# Antibody substitutions against the U1-70K RRM domain

The target is the RRM domain of U1 small nuclear ribonucleoprotein 70 kDa from Dictyostelium discoideum.

Target sequence: KTIFVSRISYKTTQQKLEFEFGQFGPIKSLFLVKDSNNPEKHTGYAFIEFERERDMKAAYKQADGMKIDDRRIVVDIERG

Starting antibody Fv, with heavy (HC) and light (LC) chains each numbered sequentially: VH: QVQLQESGPGLVKPSQTLSLTCSFSGFSLTEPFVLNGWIRQPSGKGLEWLAYIPIYDIKFYNPSLKSRLTISKDTSKNQVSLKITSVTAADTAVYFCARDEDLRIVYWGQGTLVTVSS VL: DIQMTQSTSSLSASVGDRVTITCRASQRIDWGLAWYQQKPGKAVKLLIYYIDNLQSGVPSRFSGSGSGTDYTLTISSLQQEDFATYFCQQKKGHTLTFGQGTKLEIK

Predicted complex (target, then binder):
């Protein structure tokens, strides 16, 4: 039930991502990956877990290539 | 200024592991939002994407080949490498390294031919 | 996975002609469509990205268009140096697939 999002603008906050992806349904967890050398900055990558699989699939289908803060993001299904 | 140069074995026997290295000049492998990787082309045929590796420890593989592919990078040598296990004649191709910037493959190497033959 | 089909494998045209090359996707594509040029012995060259954006350094006679599942590359006035094979490529998530290619023969 997790999507992997990349190319996230450095201006984009976790709160913004929760708003944008919450439109597909309730989010169980959102992890915006931080830069290990500069923890105040994220890497442009996030993992978003939805409560329901159908909402995850809707996000995967509809959010790929969407612009957030003037940057086109990429969405994949997270698979181990 | 910017160069991608493939290095490979030329000839590999069936069932062995094919190893390729791409050397980058004019770029750092630590740039964000960039993907470096591999595309191949069998003789007289189309292009097939194999794998990409970004600056972080996240790897992207062609799903149809994933079980046989390993992509890796060595940032100190500015190199990206690909291994393909259990090769057959179907793996005979020209192998290109490639660099995706801003969701487009802007840079391609010249390619290196690898032939799988006894 | 999205399959890309270029129904024409080769196409003949004369210098000065307007040429179109088509590509059809098995599913809707909204943004991630590009066109590449390949000549023997040369590195592959990006022509068009995001469906209709011209890559820097590419002559303005090249243009892209399309929506949904149908996409075209147009060369408005064919030049001698445009003899090549042309590939469309789509991206969905981080997965890439290419069309089979269309060889453009000039004469």
């Amino acid at each position: 039930k997790t999507i992997f999002v990349s190319r996230i603008s450095y201006k984009t906050t976790q709160q913004k991502l929760e708003f944008e992806f919450g439109q597909f349904g309730p989010i169980k967890s959102l992890f915006l990956v931080k830069d290990s050398n500069n923890p105040e900055k994220h890497t442009g990558y996030a993992f978003i877990e939805f409560e329901r699989e159908r909402d995850m699939k809707a996000a995967y289908k509809q959010a790929d290539g969407m612009k957030i803060d003037d940057r086109r993001i990429v969405v994949d299904i997270e698979r181990g | 200024q910017v160069q991608l140069q493939e290095s490979g074995p030329g000839l590999v026997k069936p069932s062995q592991t094919l190893s390729l290295t791409c050397s980058f000049s004019g770029f750092s492998l630590t740039e964000p939002f960039v993907l470096n990787g591999w595309i191949r082309q069998p003789s007289g045929k189309g292009l097939e994407w194999l794998a990409y590796i970004p600056i972080y420890d996240i790897k992207f593989y062609n799903p149809s080949l994933k079980s046989r592919l390993t992509i890796s990078k060595d940032t100190s040598k500015n190199q990206v490498s690909l291994k393909i296990t259990s090769v057959t004649a179907a793996d005979t191709a020209v192998y290109f390294c490639a660099r995706d910037e801003d969701l487009r493959i802007v840079y391609w190497g010249q390619g290196t031919l690898v032939t799988v033959s006894s | 996975d999205i399959q890309m089909t270029q129904s024409t494998s080769s196409l003949s045209a004369s210098v000065g002609d307007r040429v179109t090359i088509t590509c059809r996707a098995s599913q809707r594509i909204d943004w991630g469509l590009a066109w590449y040029q390949q000549k023997p012995g040369k590195a592959v060259k990006l022509l068009i990205y995001y469906i209709d954006n011209l890559q820097s350094g590419v002559p303005s006679r090249f243009s892209g268009s399309g929506s949904g599942t149908d996409y075209t590359l147009t060369i408005s006035s064919l030049q001698q140096e445009d003899f090549a094979t042309y590939f469309c490529q789509q991206k969905k998530g981080h997965t890439l697939t290419f069309g089979q290619g269309t060889k453009l023969e000039i004469k």

All structures and binding effects described here are predicted by computation rather than measured.

## Mutant 1

Problem: What does HC Y56I/LC G93K do to the starting design, the first template?

Solution: Predicted affinity falls, and the template stays. In it, HC Y56 in CDR-H2 rests against target T43 and Y45, while the backbone of LC G93 in CDR-L3 hydrogen-bonds to target D64. The mutant cannot be placed reliably, and neither substitution can be blamed alone.

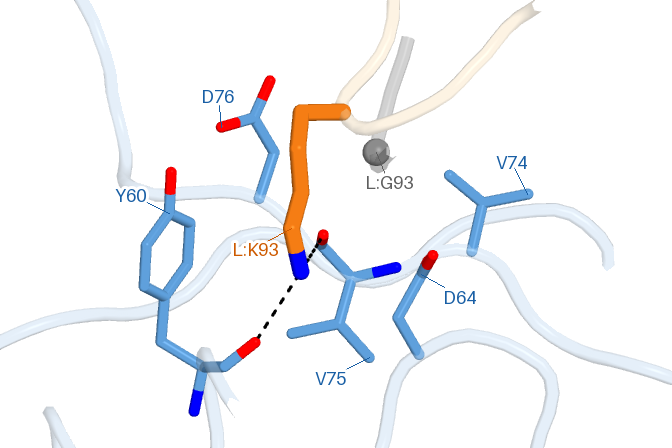
LC G93K near target Y60, D64 and D76, with the old residue gray, the new one orange and target residues blue. Each close-up shows one of several predicted models, with close polar atoms joined by dashes; only those that persist from model to model count as bonds in the text.

## Mutant 2

Problem: How does LC H94F, in CDR-L3, fare?

Solution: It brings a large predicted loss and is dropped. The histidine lies against target F4 and V74 and hydrogen-bonds to S6 and, through its own backbone, D76. Phenylalanine has no polar atoms to offer S6, a possible cause, though the mutant's binding geometry is uncertain.

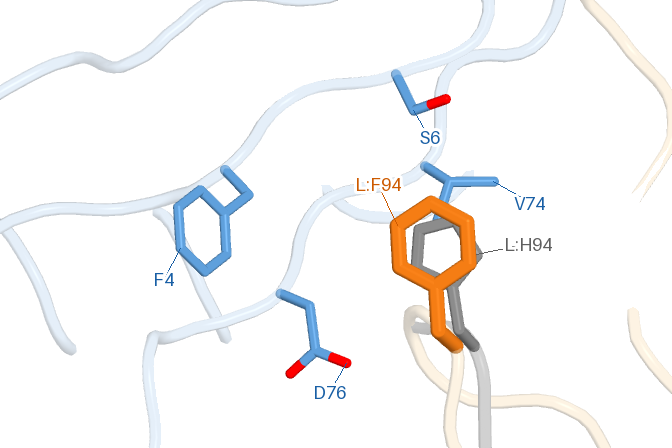
LC H94F beside target F4, S6, V74 and D76.

## Mutant 3

Problem: What follows from HC D102Y/LC H94R?

Solution: The pair is expected to hurt badly and is not kept. HC D102 in CDR-H3 forms a salt bridge with target R7, which tyrosine cannot do, and arginine brings a long, charged side chain to the site beside target S6. No dependable structure emerges, and the two effects are not separated here.

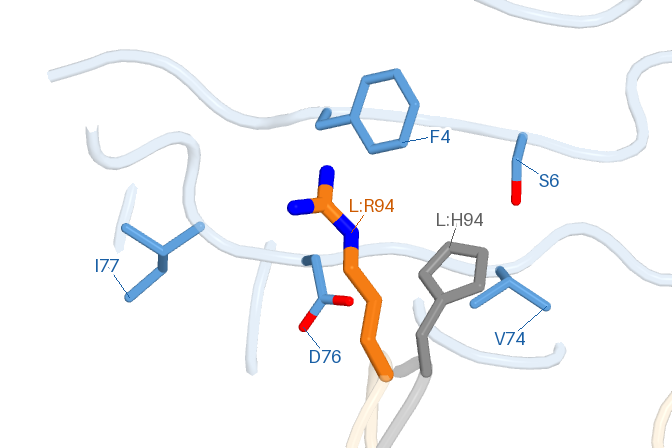
LC H94R, overlaid on the template's pose, near target F4, S6 and D76.

## Mutant 4

Problem: What happens when HC F33Y/Y56F adds a hydroxyl to one ring and removes it from another?

Solution: The predicted effect is negative, so the template stands. HC F33 in CDR-H1 nestles against target R7, Y10 and R71, and HC Y56 against T43 and Y45. Both positions stay aromatic, but without a trustworthy pose, contacts cannot explain the loss.

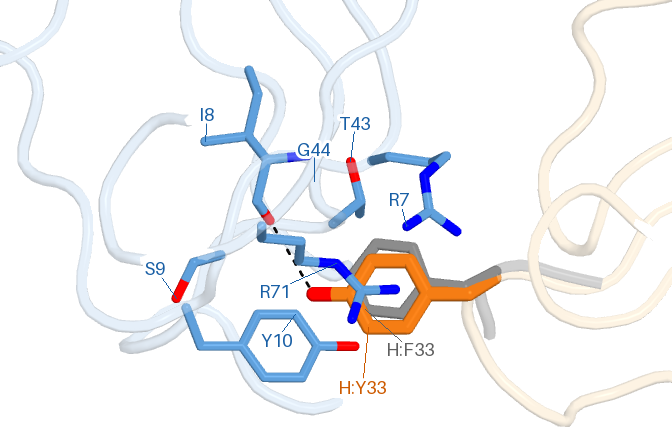
HC F33Y among target R7, Y10 and R71.

## Mutant 5

Problem: How does HC F33I/F60H compare with the template?

Solution: By the model it is far less likely to bind, and it is set aside. Isoleucine removes the ring facing target R7, Y10 and R71, while histidine makes the CDR-H2 partner of target F4 more polar. Either could weaken packing, but the mutant's placement is unresolved.

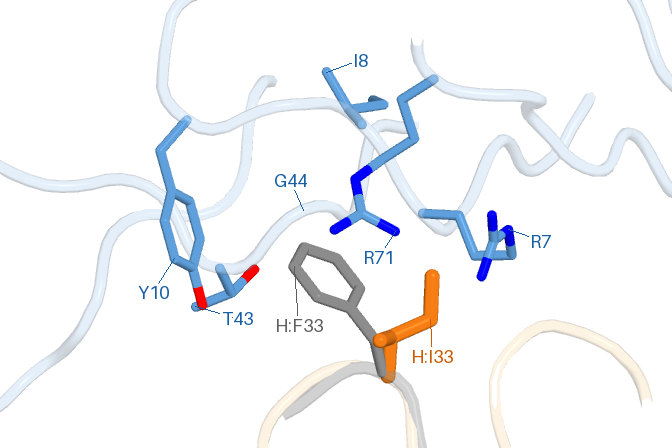
HC F33I, superimposed on the template's pose, with target R7, Y10 and R71.

## Mutant 6

Problem: What is the effect of LC K92R/H94N in CDR-L3?

Solution: Predicted affinity rises, and this mutant becomes the template. LC R92 retains lysine's salt bridge to target D64 and hydrogen bond to the Y60 backbone, adds a bond to the K61 backbone, and shifts packing from Y60 to K61. LC N94 gives up contact with target F4 and V74, keeps the bonds to S6 and D76, and now engages D76 with its side chain too. The added hydrogen bonding may explain the gain, but neither substitution earns the credit alone.

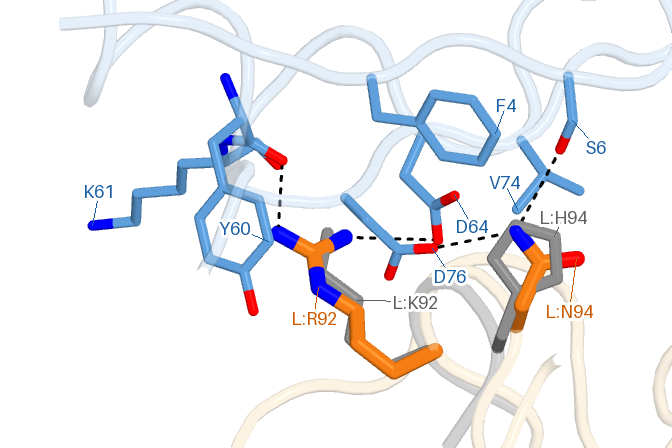
LC K92R/H94N with target S6, Y60, K61, D64 and D76.

## Mutant 7

Problem: What does HC L103D, in CDR-H3, do to the new template?

Solution: Predicted affinity falls sharply, so leucine stays. It sits against target R7, R72 and V74. Although aspartate might seem suited to the arginines, this spot probably needs nonpolar bulk against their long stems and the valine. There is no reliable mutant structure to confirm this.

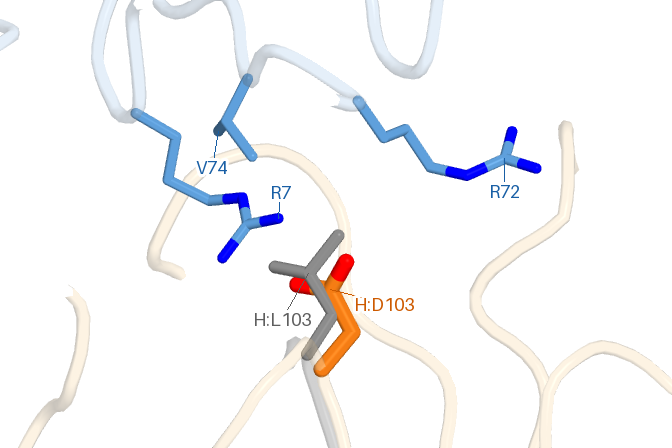
HC L103D, overlaid on the template's pose, beside target R7, R72 and V74.

## Mutant 8

Problem: What comes of placing charges in CDR-H1 with HC P32E/F33K?

Solution: The result is a large predicted loss, and the pair is discarded. HC P32 only grazes target Y10, whereas HC F33 contacts R7, I8, Y10 and R71. Lysine may be repelled by the arginines, and losing proline may loosen the loop, but the modelled complex is too uncertain to tell.

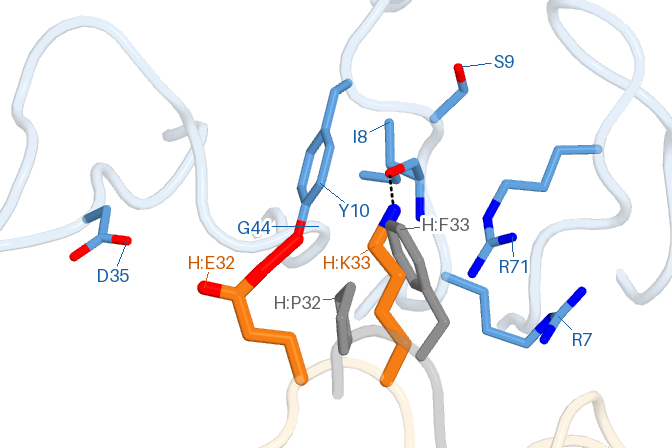
HC P32E/F33K near target R7, I8, Y10 and R71.

## Mutant 9

Problem: How does HC D102Y fare on its own?

Solution: Its predicted effect is strongly negative, and aspartate is retained. The mutant has no well-defined pose, but the substitution is now isolated. Losing the charge that pairs with target R7 is a likely cause, and the ring's bulk may contribute.

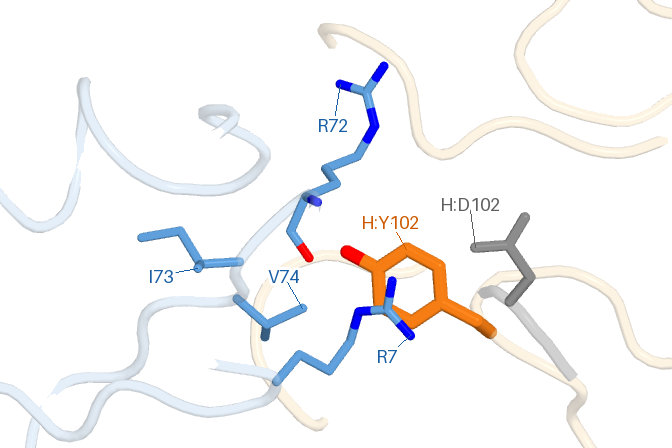
HC D102Y, placed on the template's pose, near target R7, R72 and V74.

## Mutant 10

Problem: What does HC P54D, in CDR-H2, change?

Solution: It gives a large predicted gain and is carried into the template. Proline hardly reaches target Y45, whereas aspartate lies against it and forms a hydrogen bond, so an acceptor for the tyrosine hydroxyl appears valuable. The gain comes even though HC Y56 loses its packing with target Y45, and HC I58 with target F4.

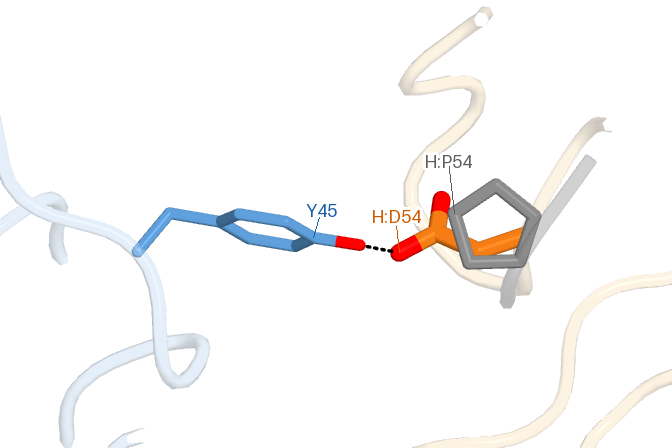
HC P54D beside target Y45.

## Mutant 11

Problem: What happens when LC R92Q removes a positive charge?

Solution: Predicted affinity is essentially unchanged, and the template keeps arginine. In this template, LC R92 leans on target Y60, bonds to its backbone and forms a salt bridge with D64. Glutamine merely brushes Y60, D64 and D76, suggesting that the arginine's contacts bring little net benefit.

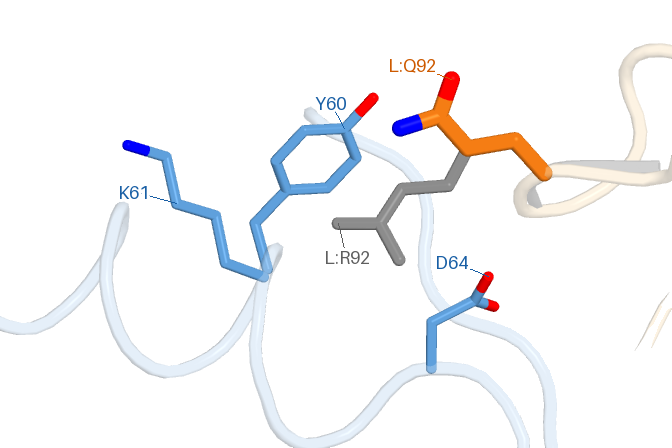
LC R92Q with target Y60, K61 and D64.

## Mutant 12

Problem: What about the neighbouring substitution, LC K91I?

Solution: It is expected to hurt and is not adopted. Lysine makes only glancing contact with target D64, and isoleucine has no lasting contact. Elsewhere, LC G93 loses its backbone bond to D64, and HC L103 loses its packing with target R72 and V74. Lysine may therefore act indirectly, by positioning the loops.

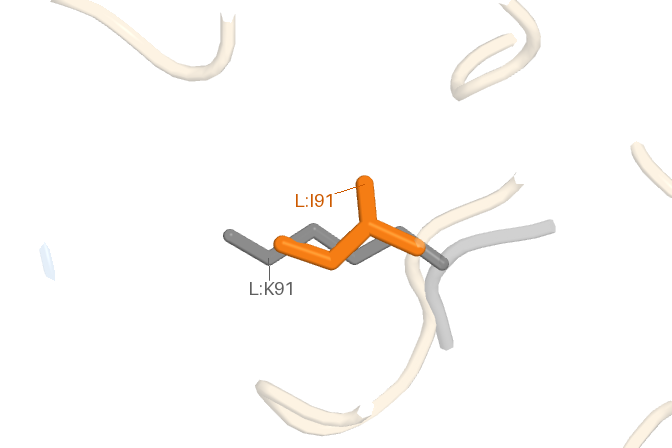
LC K91I, with no target residue near enough to show.

## Mutant 13

Problem: How does the charge reversal LC R92D turn out?

Solution: Predicted affinity falls, leaving the template as it is. Aspartate hydrogen-bonds to target Y60, but the D64 salt bridge disappears. So do the LC G93 bond to target D64, an LC N94 bond to D76 and HC L103 packing with R72. Since glutamine is tolerated, repulsion from the target's nearby acids is a likelier cause than the missing bridge.

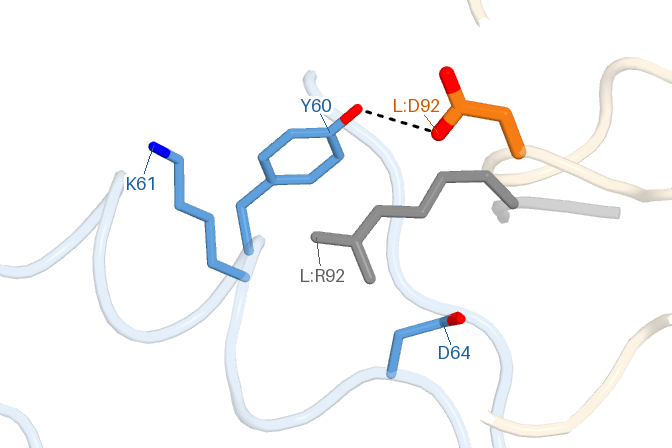
LC R92D near target Y60, K61 and D64.

## Mutant 14

Problem: What do the larger side chains of HC I58Y/LC G93N do?

Solution: The model makes this mutant much less likely to bind, and it is dropped. HC Y58 keeps contact with target Y45 and adds V33. LC N93 trades glycine's bond to target D64 for bonds to Y60, D76, I77 and R79. New salt bridges appear elsewhere, but LC W31 loses its bond to the target D64 backbone, and HC L103 its packing with R72. The interface seems to shift, and the contacts alone do not explain so large a loss.

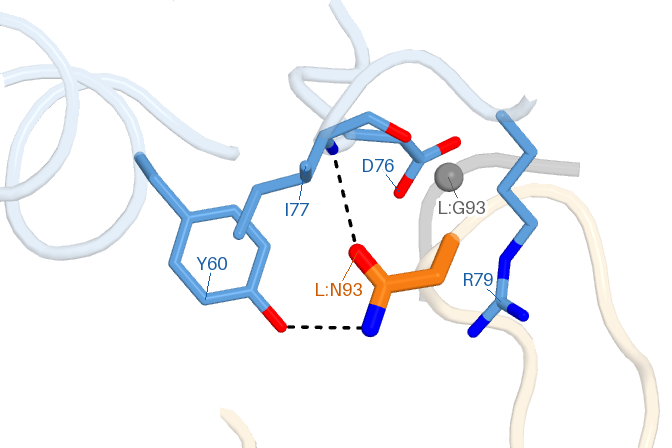
LC G93N near target Y60, D76, I77 and R79, with the template overlaid on the mutant's pose.

## Mutant 15

Problem: What results from the single substitution HC F33L?

Solution: A predicted loss follows, so phenylalanine remains. Leucine still meets target R7 and R71 but no longer I8 or Y10. Among other adjustments, HC D102 switches its salt bridge from target R7 to R71, while HC D100 takes up R7. A broad, flat ring probably fills this site better.

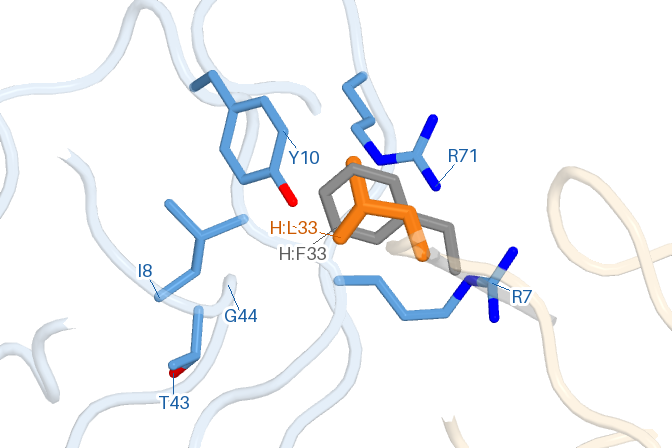
HC F33L among target R7, I8, Y10 and R71.

## Mutant 16

Problem: How does the template respond to HC D54L?

Solution: Predicted affinity falls steeply, and aspartate stays. Leucine, like the original proline, scarcely contacts target Y45 and has no side-chain acceptor for it. HC F33 and I55 pick up contacts with Y45, but HC F33 loses target I8, and HC Y56 loses its packing and bond with target D35. This again suggests that Y45 prefers a polar partner here.

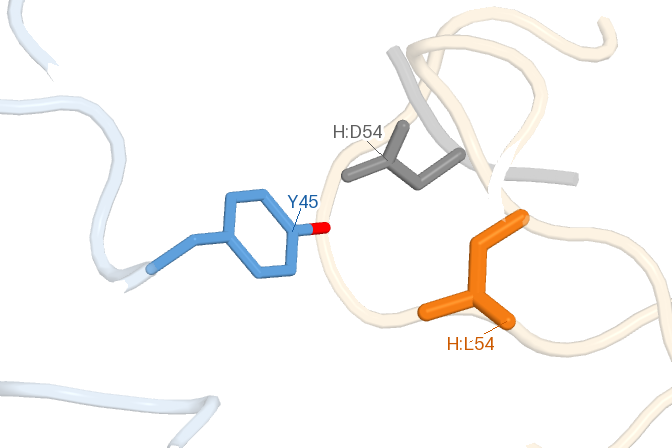
HC D54L beside target Y45.

## Mutant 17

Problem: What is the outcome of HC F33Y/LC W31R?

Solution: The predicted effect is strongly negative, and neither substitution is kept. HC Y33 preserves the ring's packing and adds hydrogen bonds to the target backbone at I8 and Y10. LC W31 in CDR-L1 covers target D64, G65, R72 and V74 and bonds to D64, whereas arginine finds no stable partner. HC L103 also loses target R72, and LC N94 a bond to D76. Losing tryptophan plausibly dominates, though it is not tested alone.

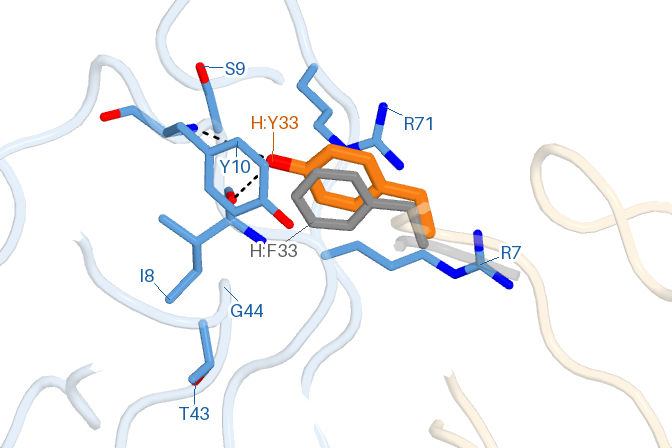
HC F33Y with target R7, I8, Y10 and R71.

## Mutant 18

Problem: How does HC F33Y/Y56F, the pair from mutant 4, behave in the present template?

Solution: Once more it is expected to hurt, and the template holds. HC Y33 gains bonds to the target backbone at I8 and Y10. HC F56 still rests against target D35 and T43 but lacks tyrosine's bonds to Y10 and D35. The cost could lie in removing that hydroxyl, burying the new one, or both.

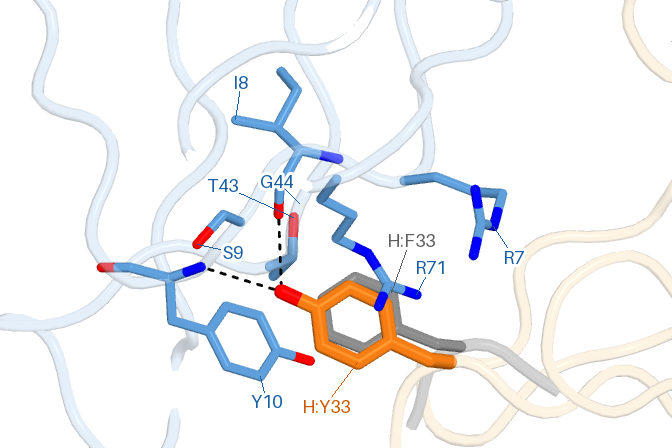
HC F33Y beside target R7, I8, Y10 and R71.

## What this target wants from a binder

The best design carries HC P54D and LC K92R/H94N, with a confidently modelled interface and a large predicted gain over the start.

Final sequence: VH: QVQLQESGPGLVKPSQTLSLTCSFSGFSLTEPFVLNGWIRQPSGKGLEWLAYIDIYDIKFYNPSLKSRLTISKDTSKNQVSLKITSVTAADTAVYFCARDEDLRIVYWGQGTLVTVSS VL: DIQMTQSTSSLSASVGDRVTITCRASQRIDWGLAWYQQKPGKAVKLLIYYIDNLQSGVPSRFSGSGSGTDYTLTISSLQQEDFATYFCQQKRGNTLTFGQGTKLEIK

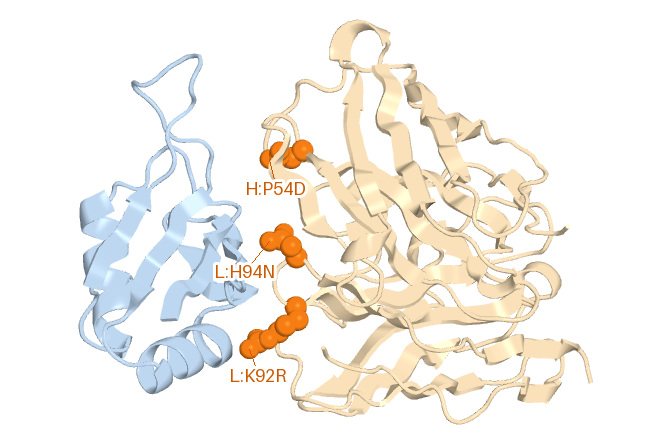
The final complex, with the target pale blue, the binder pale orange and side chains that differ from the start as orange spheres.

Around the target's arginines, the predictions favor nonpolar packing alongside a well-placed acid: phenylalanine at HC 33 against R7, I8, Y10 and R71, leucine at HC 103 against R7, R72 and V74, and aspartate at HC 102 paired with R7. At target Y45 they favor aspartate at HC 54, the clearest single gain.

Paired substitutions give less direct support to tyrosine at HC 56 for target Y10 and D35, tryptophan at LC 31 over D64, and asparagine at LC 94 for S6 and D76. The same holds for keeping HC I58, HC F60 and LC G93. Lysine is preferred to isoleucine at LC 91, while LC 92 accepts arginine or glutamine.

The predictions disfavor aspartate at HC 103 or LC 92, leucine at HC 33 or HC 54, tyrosine at HC 102 and phenylalanine at LC 94. They also caution against judging a mutant by its new contacts without checking which existing ones it gives up.